Minibinder variants against a MazG catalytic core domain

The target was the NTP pyrophosphohydrolase MazG putative catalytic core domain-containing protein from Pseudomonadota.

Target sequence: MQILKDLPPGTIWPHLLEAIEVNVLSDLRSYAQSKQNDVERGADTPDLAALLVDKYCEGLAVALRIAGIDSSVRQEGDRLCRVIDAKFDEHRQARWAARPCSLNY

Starting binder: MPLTPEERRQRIFLIGLFQLAKIVKKAAAREARKNGVQFDFPDDDHREERRKEREKHGLKKATKEQREKAQELVREADELLKKLADAAEAQ

The two are predicted to dock like this:
Amino acid sequence: MQILKDLPPGTIWPHLLEAIEVNVLSDLRSYAQSKQNDVERGADTPDLAALLVDKYCEGLAVALRIAGIDSSVRQEGDRLCRVIDAKFDEHRQARWAARPCSLNY
Amino acid sequence: MPLTPEERRQRIFLIGLFQLAKIVKKAAAREARKNGVQFDFPDDDHREERRKEREKHGLKKATKEQREKAQELVREADELLKKLADAAEAQ
Repeated sequence: MQILKDLPPGTIWPHLLEAIEVNVLSDLRSYAQSKQNDVERGADTPDLAALLVDKYCEGLAVALRIAGIDSSVRQEGDRLCRVIDAKFDEHRQARWAARPCSLNY
Repeated sequence: MPLTPEERRQRIFLIGLFQLAKIVKKAAAREARKNGVQFDFPDDDHREERRKEREKHGLKKATKEQREKAQELVREADELLKKLADAAEAQ
């Protein structure tokens, strides 16, 4: 299905597909930031946050594929999941390094 | 009743799936504003608010042809959402 690629001639939106791509990536990044915030305030685990970002991205990607819209949303979702994994691995390492010296024995 | 982990994953997948129509509407409205046009999606209860916003930002009212073409785009997106909803319920 190529609904959005076949817009009628003379429309006022010559860059609609480009704008959709920009808004898809922005929406996914906002969702990922919201999941990171949930982890920082203790509401979710890092593993759950990455899983939710992955599933949200999968839904967007399936809808875009059905609509026939090329997008880098899957690649960006994978990158955002790696960012979450790295951020909270660093947080865990920082907390470990801050342990009292008595725990080193 | 709390959702199981599988139900939560399915719910998030569906939220992402249906987000596309909102993104299309937002993208279309943004592109119209770049051309100095305020596009209205169907809700006439807000005419006066839209008129004030047009005046505040120096925007033109969309022509009948522009509205009809934009409404065709929205109908196509809504048809896509209906097909996706039917597919999701079959799972």

Nothing was measured in the lab, so every structure and outcome here is a computed prediction.

The first variant carried H57F in binder helix 2, where His57 had no steady contact with the target. Predicted affinity rose, and the variant became the reference. Phe57 made no steady contact either. Binder Glu31 and Ala32 gained contacts around target Ile12, Pro14 and His15, while Glu31 left target Ala19, so any benefit was probably indirect.

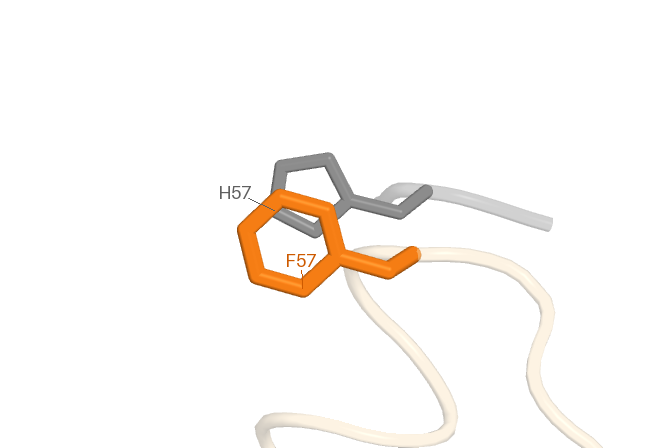
H57F, with the old side chain gray and the new one orange; target residues, blue in these close-ups, are too distant to be drawn here. Dashes in these pictures mark polar contacts in a single prediction; the text goes by what most predictions agree on, which may be fewer bonds.

R30E replaced an arginine in helix 1 that hydrogen-bonded to target Asn23. The change was computed to destabilize binding and was dropped. Glu30 only grazed Asn23, and helix 3 lost contacts with target Met1 and Ile3. The shorter, oppositely charged side chain probably could not replace arginine as a hydrogen-bond donor.

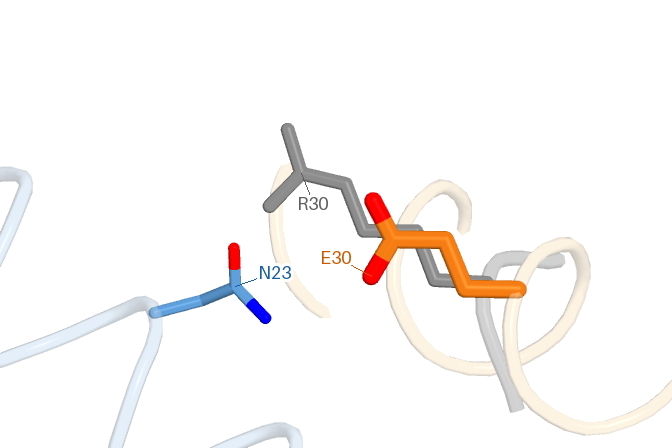
R30E beside target Asn23.

R9E reversed the charge of Arg9, which lay against target Leu51 and Lys55 from helix 1. Modelled binding held steady, and the reference was unchanged. Glu9 kept both contacts, suggesting that charge mattered little here, even beside a lysine.

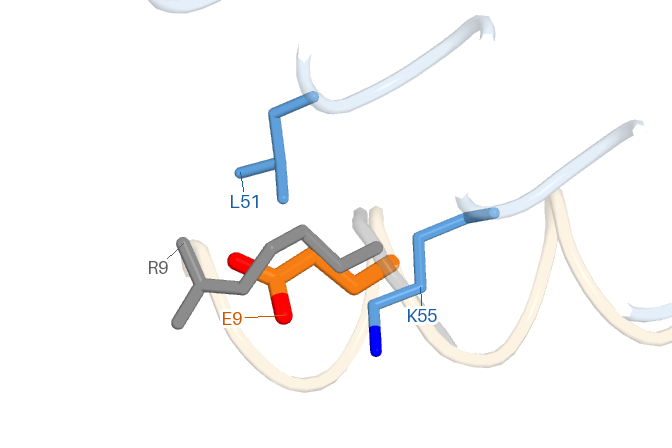
R9E with target Leu51 and Lys55.

F13N+E76D altered two helices. Phe13 in helix 1 had rested on target Glu58, Gly59 and Val62, while Glu76 in helix 3 had touched target Met1 and Ile3 and hydrogen-bonded to the Ile3 backbone. In a word, the prediction was better, and both mutations were carried forward.

The binder shifted on the target, leaving Asn13 only brushing Val62 and Asp76 only brushing Thr11, Ile12 and Trp13. Binder Arg8 lost its salt bridge to target Asp44, while binder Lys83 gained a hydrogen bond to the target Ile66 backbone. The smaller side chains may have allowed a better overall fit, but neither could be credited alone.

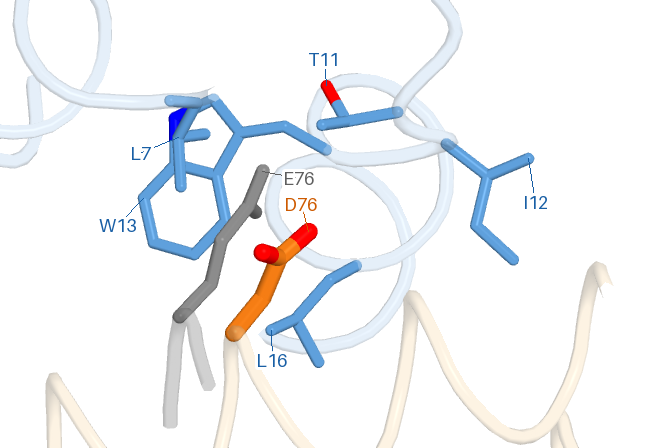
E76D with target Leu7, Thr11, Ile12, Trp13 and Leu16, the old binder laid onto the new pose.

I12V+K69L shortened binder Ile12, which sat against target Lys55 and Glu58, and replaced Lys69 in helix 3, which had no steady partner. Predicted binding was essentially unaffected, and neither mutation was kept. Val12 preserved both contacts and Leu69 reached target Trp13, so an added hydrophobic contact did not guarantee a gain.

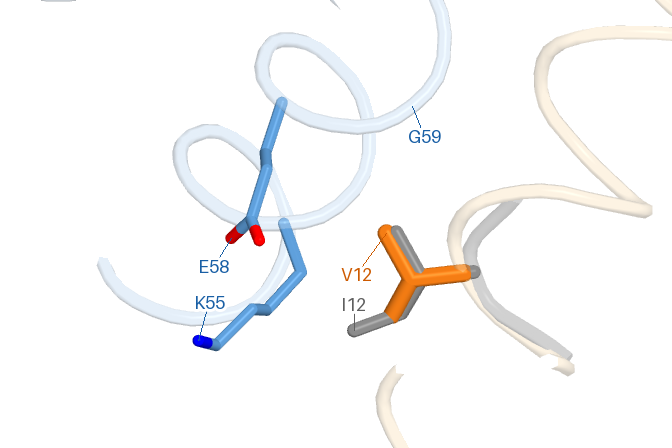
I12V with target Lys55, Glu58 and Gly59.

A77L enlarged an alanine in helix 3 that lightly touched target Leu16. Computed affinity fell, and the reference stood. Leu77 found no steady target contact. The position may have had little room for bulk, though the contacts did not establish this.

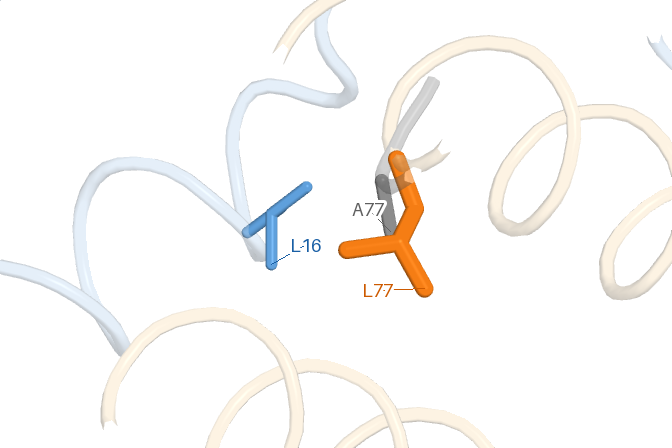
A77L near target Leu16.

K69F+A77W put aromatic rings in place of the unengaged Lys69 and of Ala77, next to target Leu16. The pair was predicted to be strongly destabilizing for binding and was discarded. Phe69 met target Leu7, Pro8 and Trp13, and Trp77 met target Met1 and Ile3. However, the binder moved, and helix 3 lost contacts with target Leu16 and Ile66. Crowding at position 77 would fit the A77L result, but Phe69 could also have contributed.

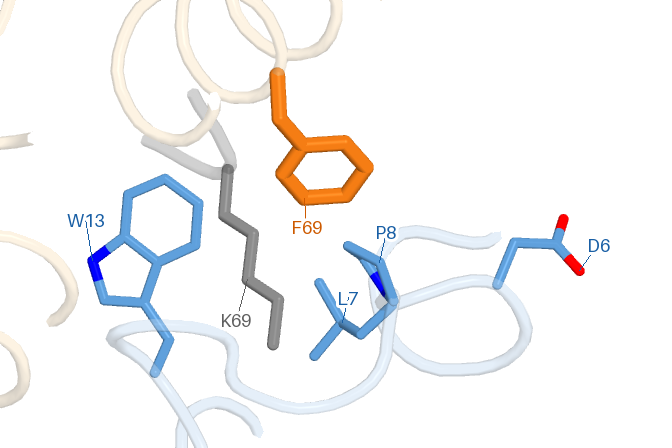
K69F with target Asp6, Leu7, Pro8 and Trp13, the old binder laid onto the new pose.

L20A trimmed a leucine in helix 1 that packed against target Ala63 and Leu64. Modelled binding declined sharply, and Leu20 stayed. The variant could not be placed on the target with confidence. Leucine probably served as a hydrophobic anchor, filling space that a methyl group could not.

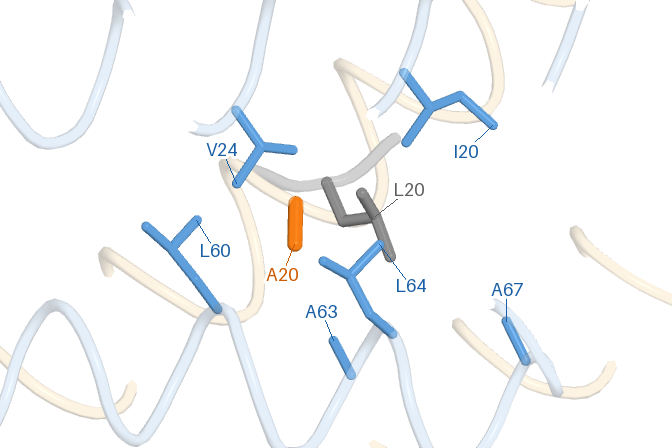
L20A among target Ile20, Val24, Leu60, Ala63, Leu64 and Ala67.

E72S changed a glutamate in helix 3 that skimmed Gly10 and Thr11 in a target loop. The prediction was neutral, so the reference remained. Ser72 had no steady contact, suggesting that the glutamate's light touch had contributed little.

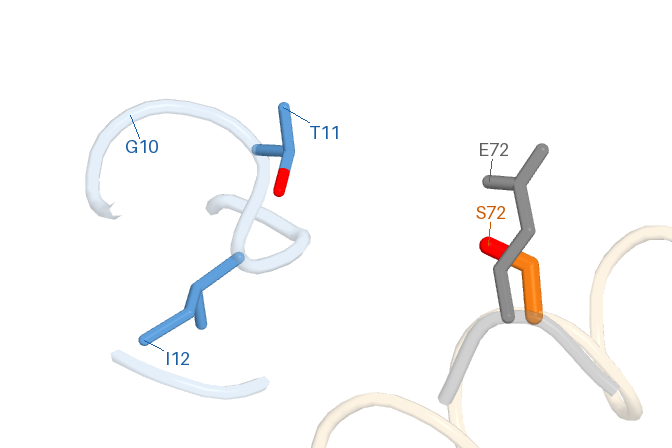
E72S near target Gly10, Thr11 and Ile12.

A87M lengthened an alanine near the end of helix 3 that rested on target Ile66. The result was much poorer predicted binding, and the mutation was dropped. Met87 still touched Ile66, so the contacts did not explain the loss. A close fit suited to a small side chain was one possibility.

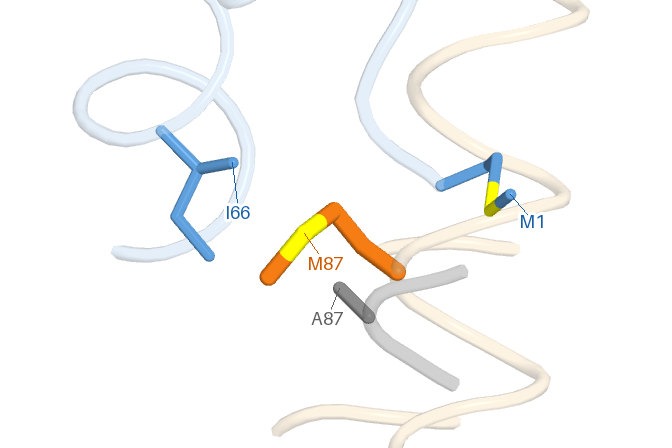
A87M with target Met1 and Ile66.

E72P returned to the glutamate bordering target Gly10 and Thr11. Predicted affinity rose, and this variant became the reference. Pro72 had no steady target contact, but binder Asp76 gained a hydrogen bond to the target Trp13 backbone, while binder Lys83 lost its bond to target Ile66. Since serine had been neutral, removing the charge was unlikely to be enough. Proline constrains the backbone and often bends helices, which may have repositioned Asp76.

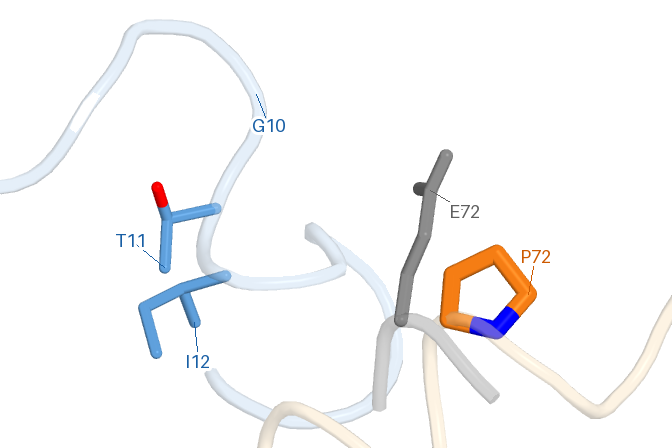
E72P near target Gly10, Thr11 and Ile12.

I23F+L73S changed two hydrophobic residues. Binder Ile23 in helix 1 had lain against target Asn23, Val24 and Asp27, and Leu73 in helix 3 against target Trp13 and Leu16. The pair was computed to destabilize binding severely and was not kept. No reliable binding arrangement emerged. The ring may have been too bulky, serine too small and polar, or both.

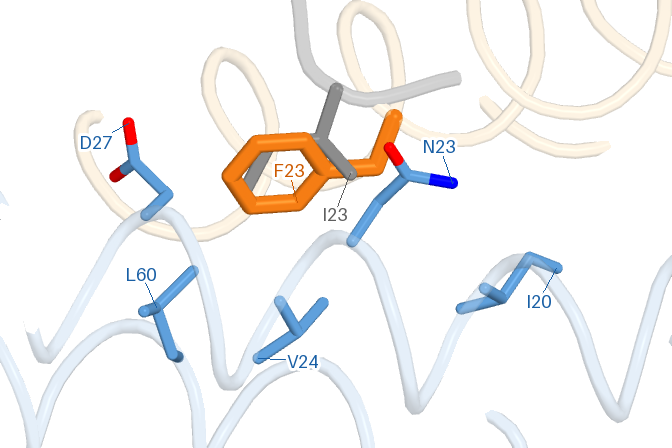
I23F with target Ile20, Asn23, Val24, Asp27 and Leu60.

L17K introduced a charge into helix 1, where Leu17 touched target Ala63. Modelled binding declined steeply, and the reference stood. Lys17 contacted target Val62 and Ala63, and neighbouring binder residues picked up target Lys55 and Tyr56. The cost of holding a charged group against a nonpolar patch probably outweighed those additions.

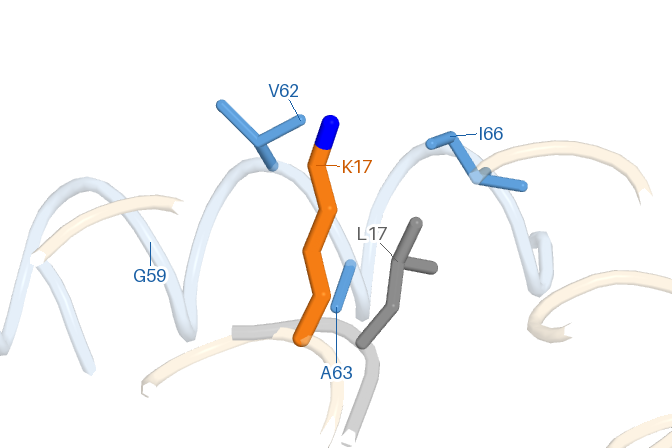
L17K with target Gly59, Val62, Ala63 and Ile66.

A27I enlarged binder Ala27, which sat in helix 1 against target Ala19 and Ile20. The prediction was far worse, and alanine was retained. Ile27 kept both contacts and added target Asn23, but binder Glu31 lost target Ala19. The branched side chain may have wedged apart closely fitted helices.

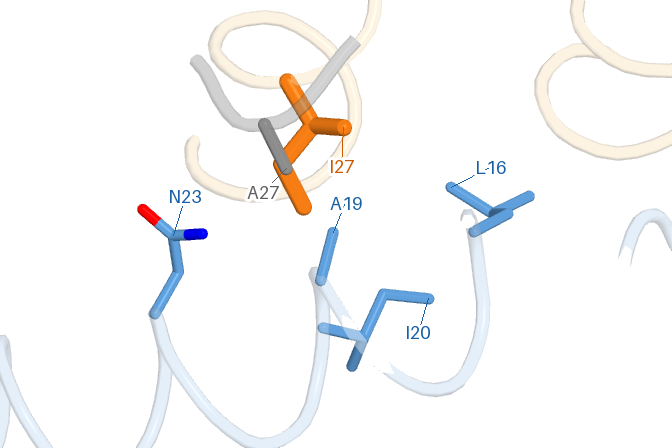
A27I with target Leu16, Ala19, Ile20 and Asn23.

A27D placed an acid at the same site, facing target Ala19 and Ile20. Predicted binding was much poorer, with no dependable placement of the binder, and the variant was discarded. Burying a carboxylate there was probably costly. Together, the two substitutions suggested a need for something both small and nonpolar.

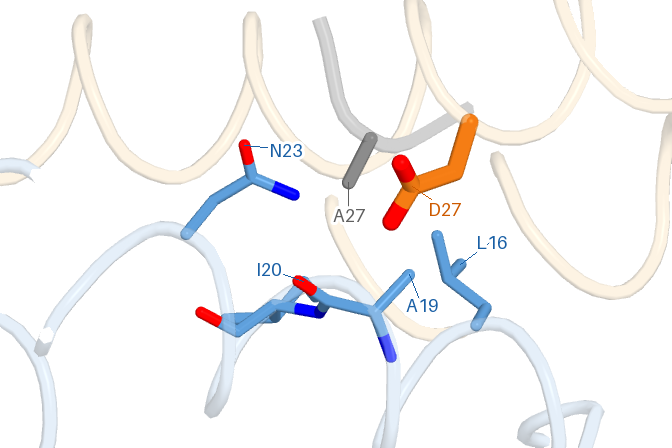
A27D with target Leu16, Ala19, Ile20 and Asn23, the variant laid onto the earlier design's pose.

L73I swapped the leucine against target Trp13 and Leu16 for its isomer. Computed affinity stayed about where it was, and the reference was unchanged. Ile73 kept Trp13 but lost Leu16, while binder Glu31 reached target Trp13 and binder Pro72 reached target Leu4. The site seemed to tolerate a different hydrophobic shape of the same size.

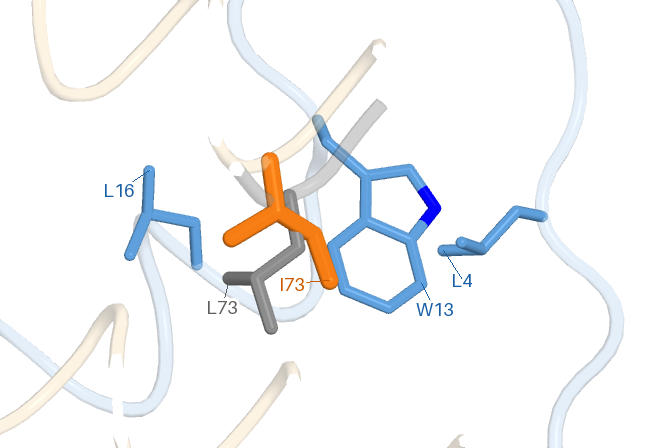
L73I with target Leu4, Trp13 and Leu16.

L17I made the same exchange at the leucine touching target Ala63. It was predicted to be neutral for binding and was not adopted. Ile17 held that contact, and binder Asn13 settled against target Val62. Set beside L17K, this suggested that nonpolar character mattered more than branching.

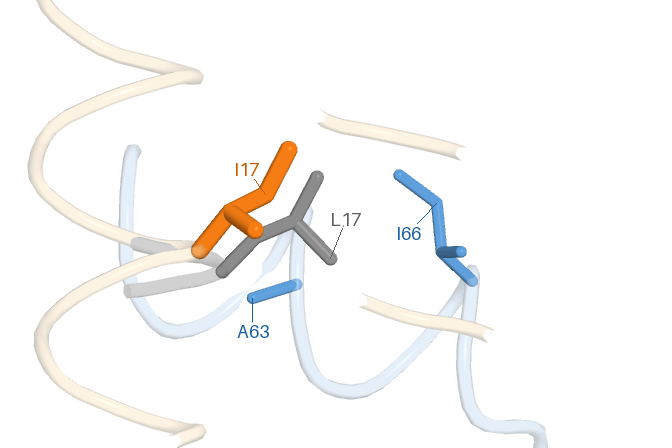
L17I with target Ala63 and Ile66.

Q19L replaced a glutamine in helix 1 that hydrogen-bonded to target Asp27 and also touched target Leu60. Modelled binding declined, and Gln19 stayed. Leu19 lay against target Tyr56 and Leu60 but lost Asp27. The extra hydrophobic contact apparently did not make up for the amide's bond to the carboxylate.

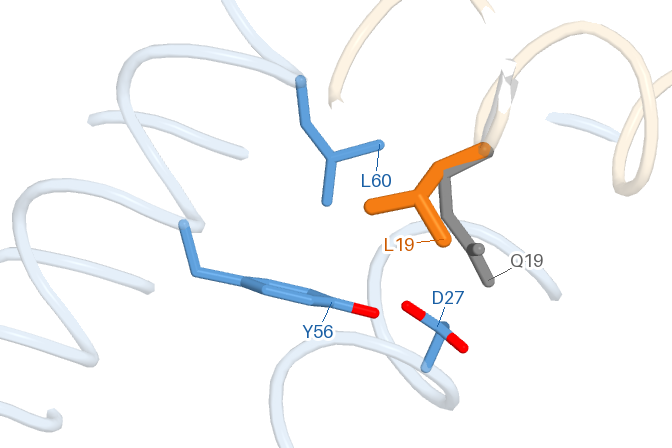
Q19L with target Asp27, Tyr56 and Leu60.

The best design overall was the last reference, F13N+H57F+E72P+E76D. Its predicted binding was far better than that of the starting binder, and its interface was modelled with confidence.

Final binder: MPLTPEERRQRINLIGLFQLAKIVKKAAAREARKNGVQFDFPDDDHREERRKEREKFGLKKATKEQREKAQPLVRDADELLKKLADAAEAQ

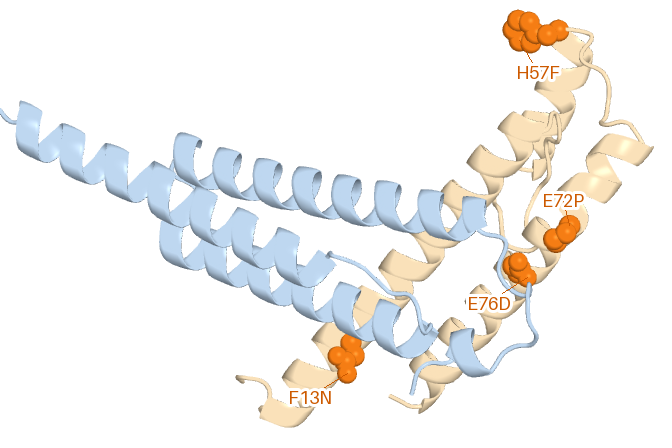
The final complex, with the target pale blue, the binder pale orange and the side chains that differ from the start as orange spheres.

The predictions favored an interface carried by binder helices 1 and 3. In helix 1, they favored leucine at position 20 against target Ala63 and Leu64, leucine or isoleucine at 17 against target Ala63, and alanine at 27 against target Ala19 and Ile20. Gln19 supplied a hydrogen bond to target Asp27, and arginine was preferred to glutamate at 30. Binder Ile23 lay against target Val24, though it was never changed alone.

In helix 3, they favored leucine or isoleucine at 73 against target Trp13, alanines at 77 and 87, and Pro72 with Asp76 bonded to the target Trp13 backbone. Phe57 and the F13N+E76D pair seemed to help through overall positioning. The changes to avoid were charges at 17 or 27, added bulk at 27, 77 or 87, shrinking Leu20 to alanine, and trading the Gln19 hydrogen bond for hydrophobic contact.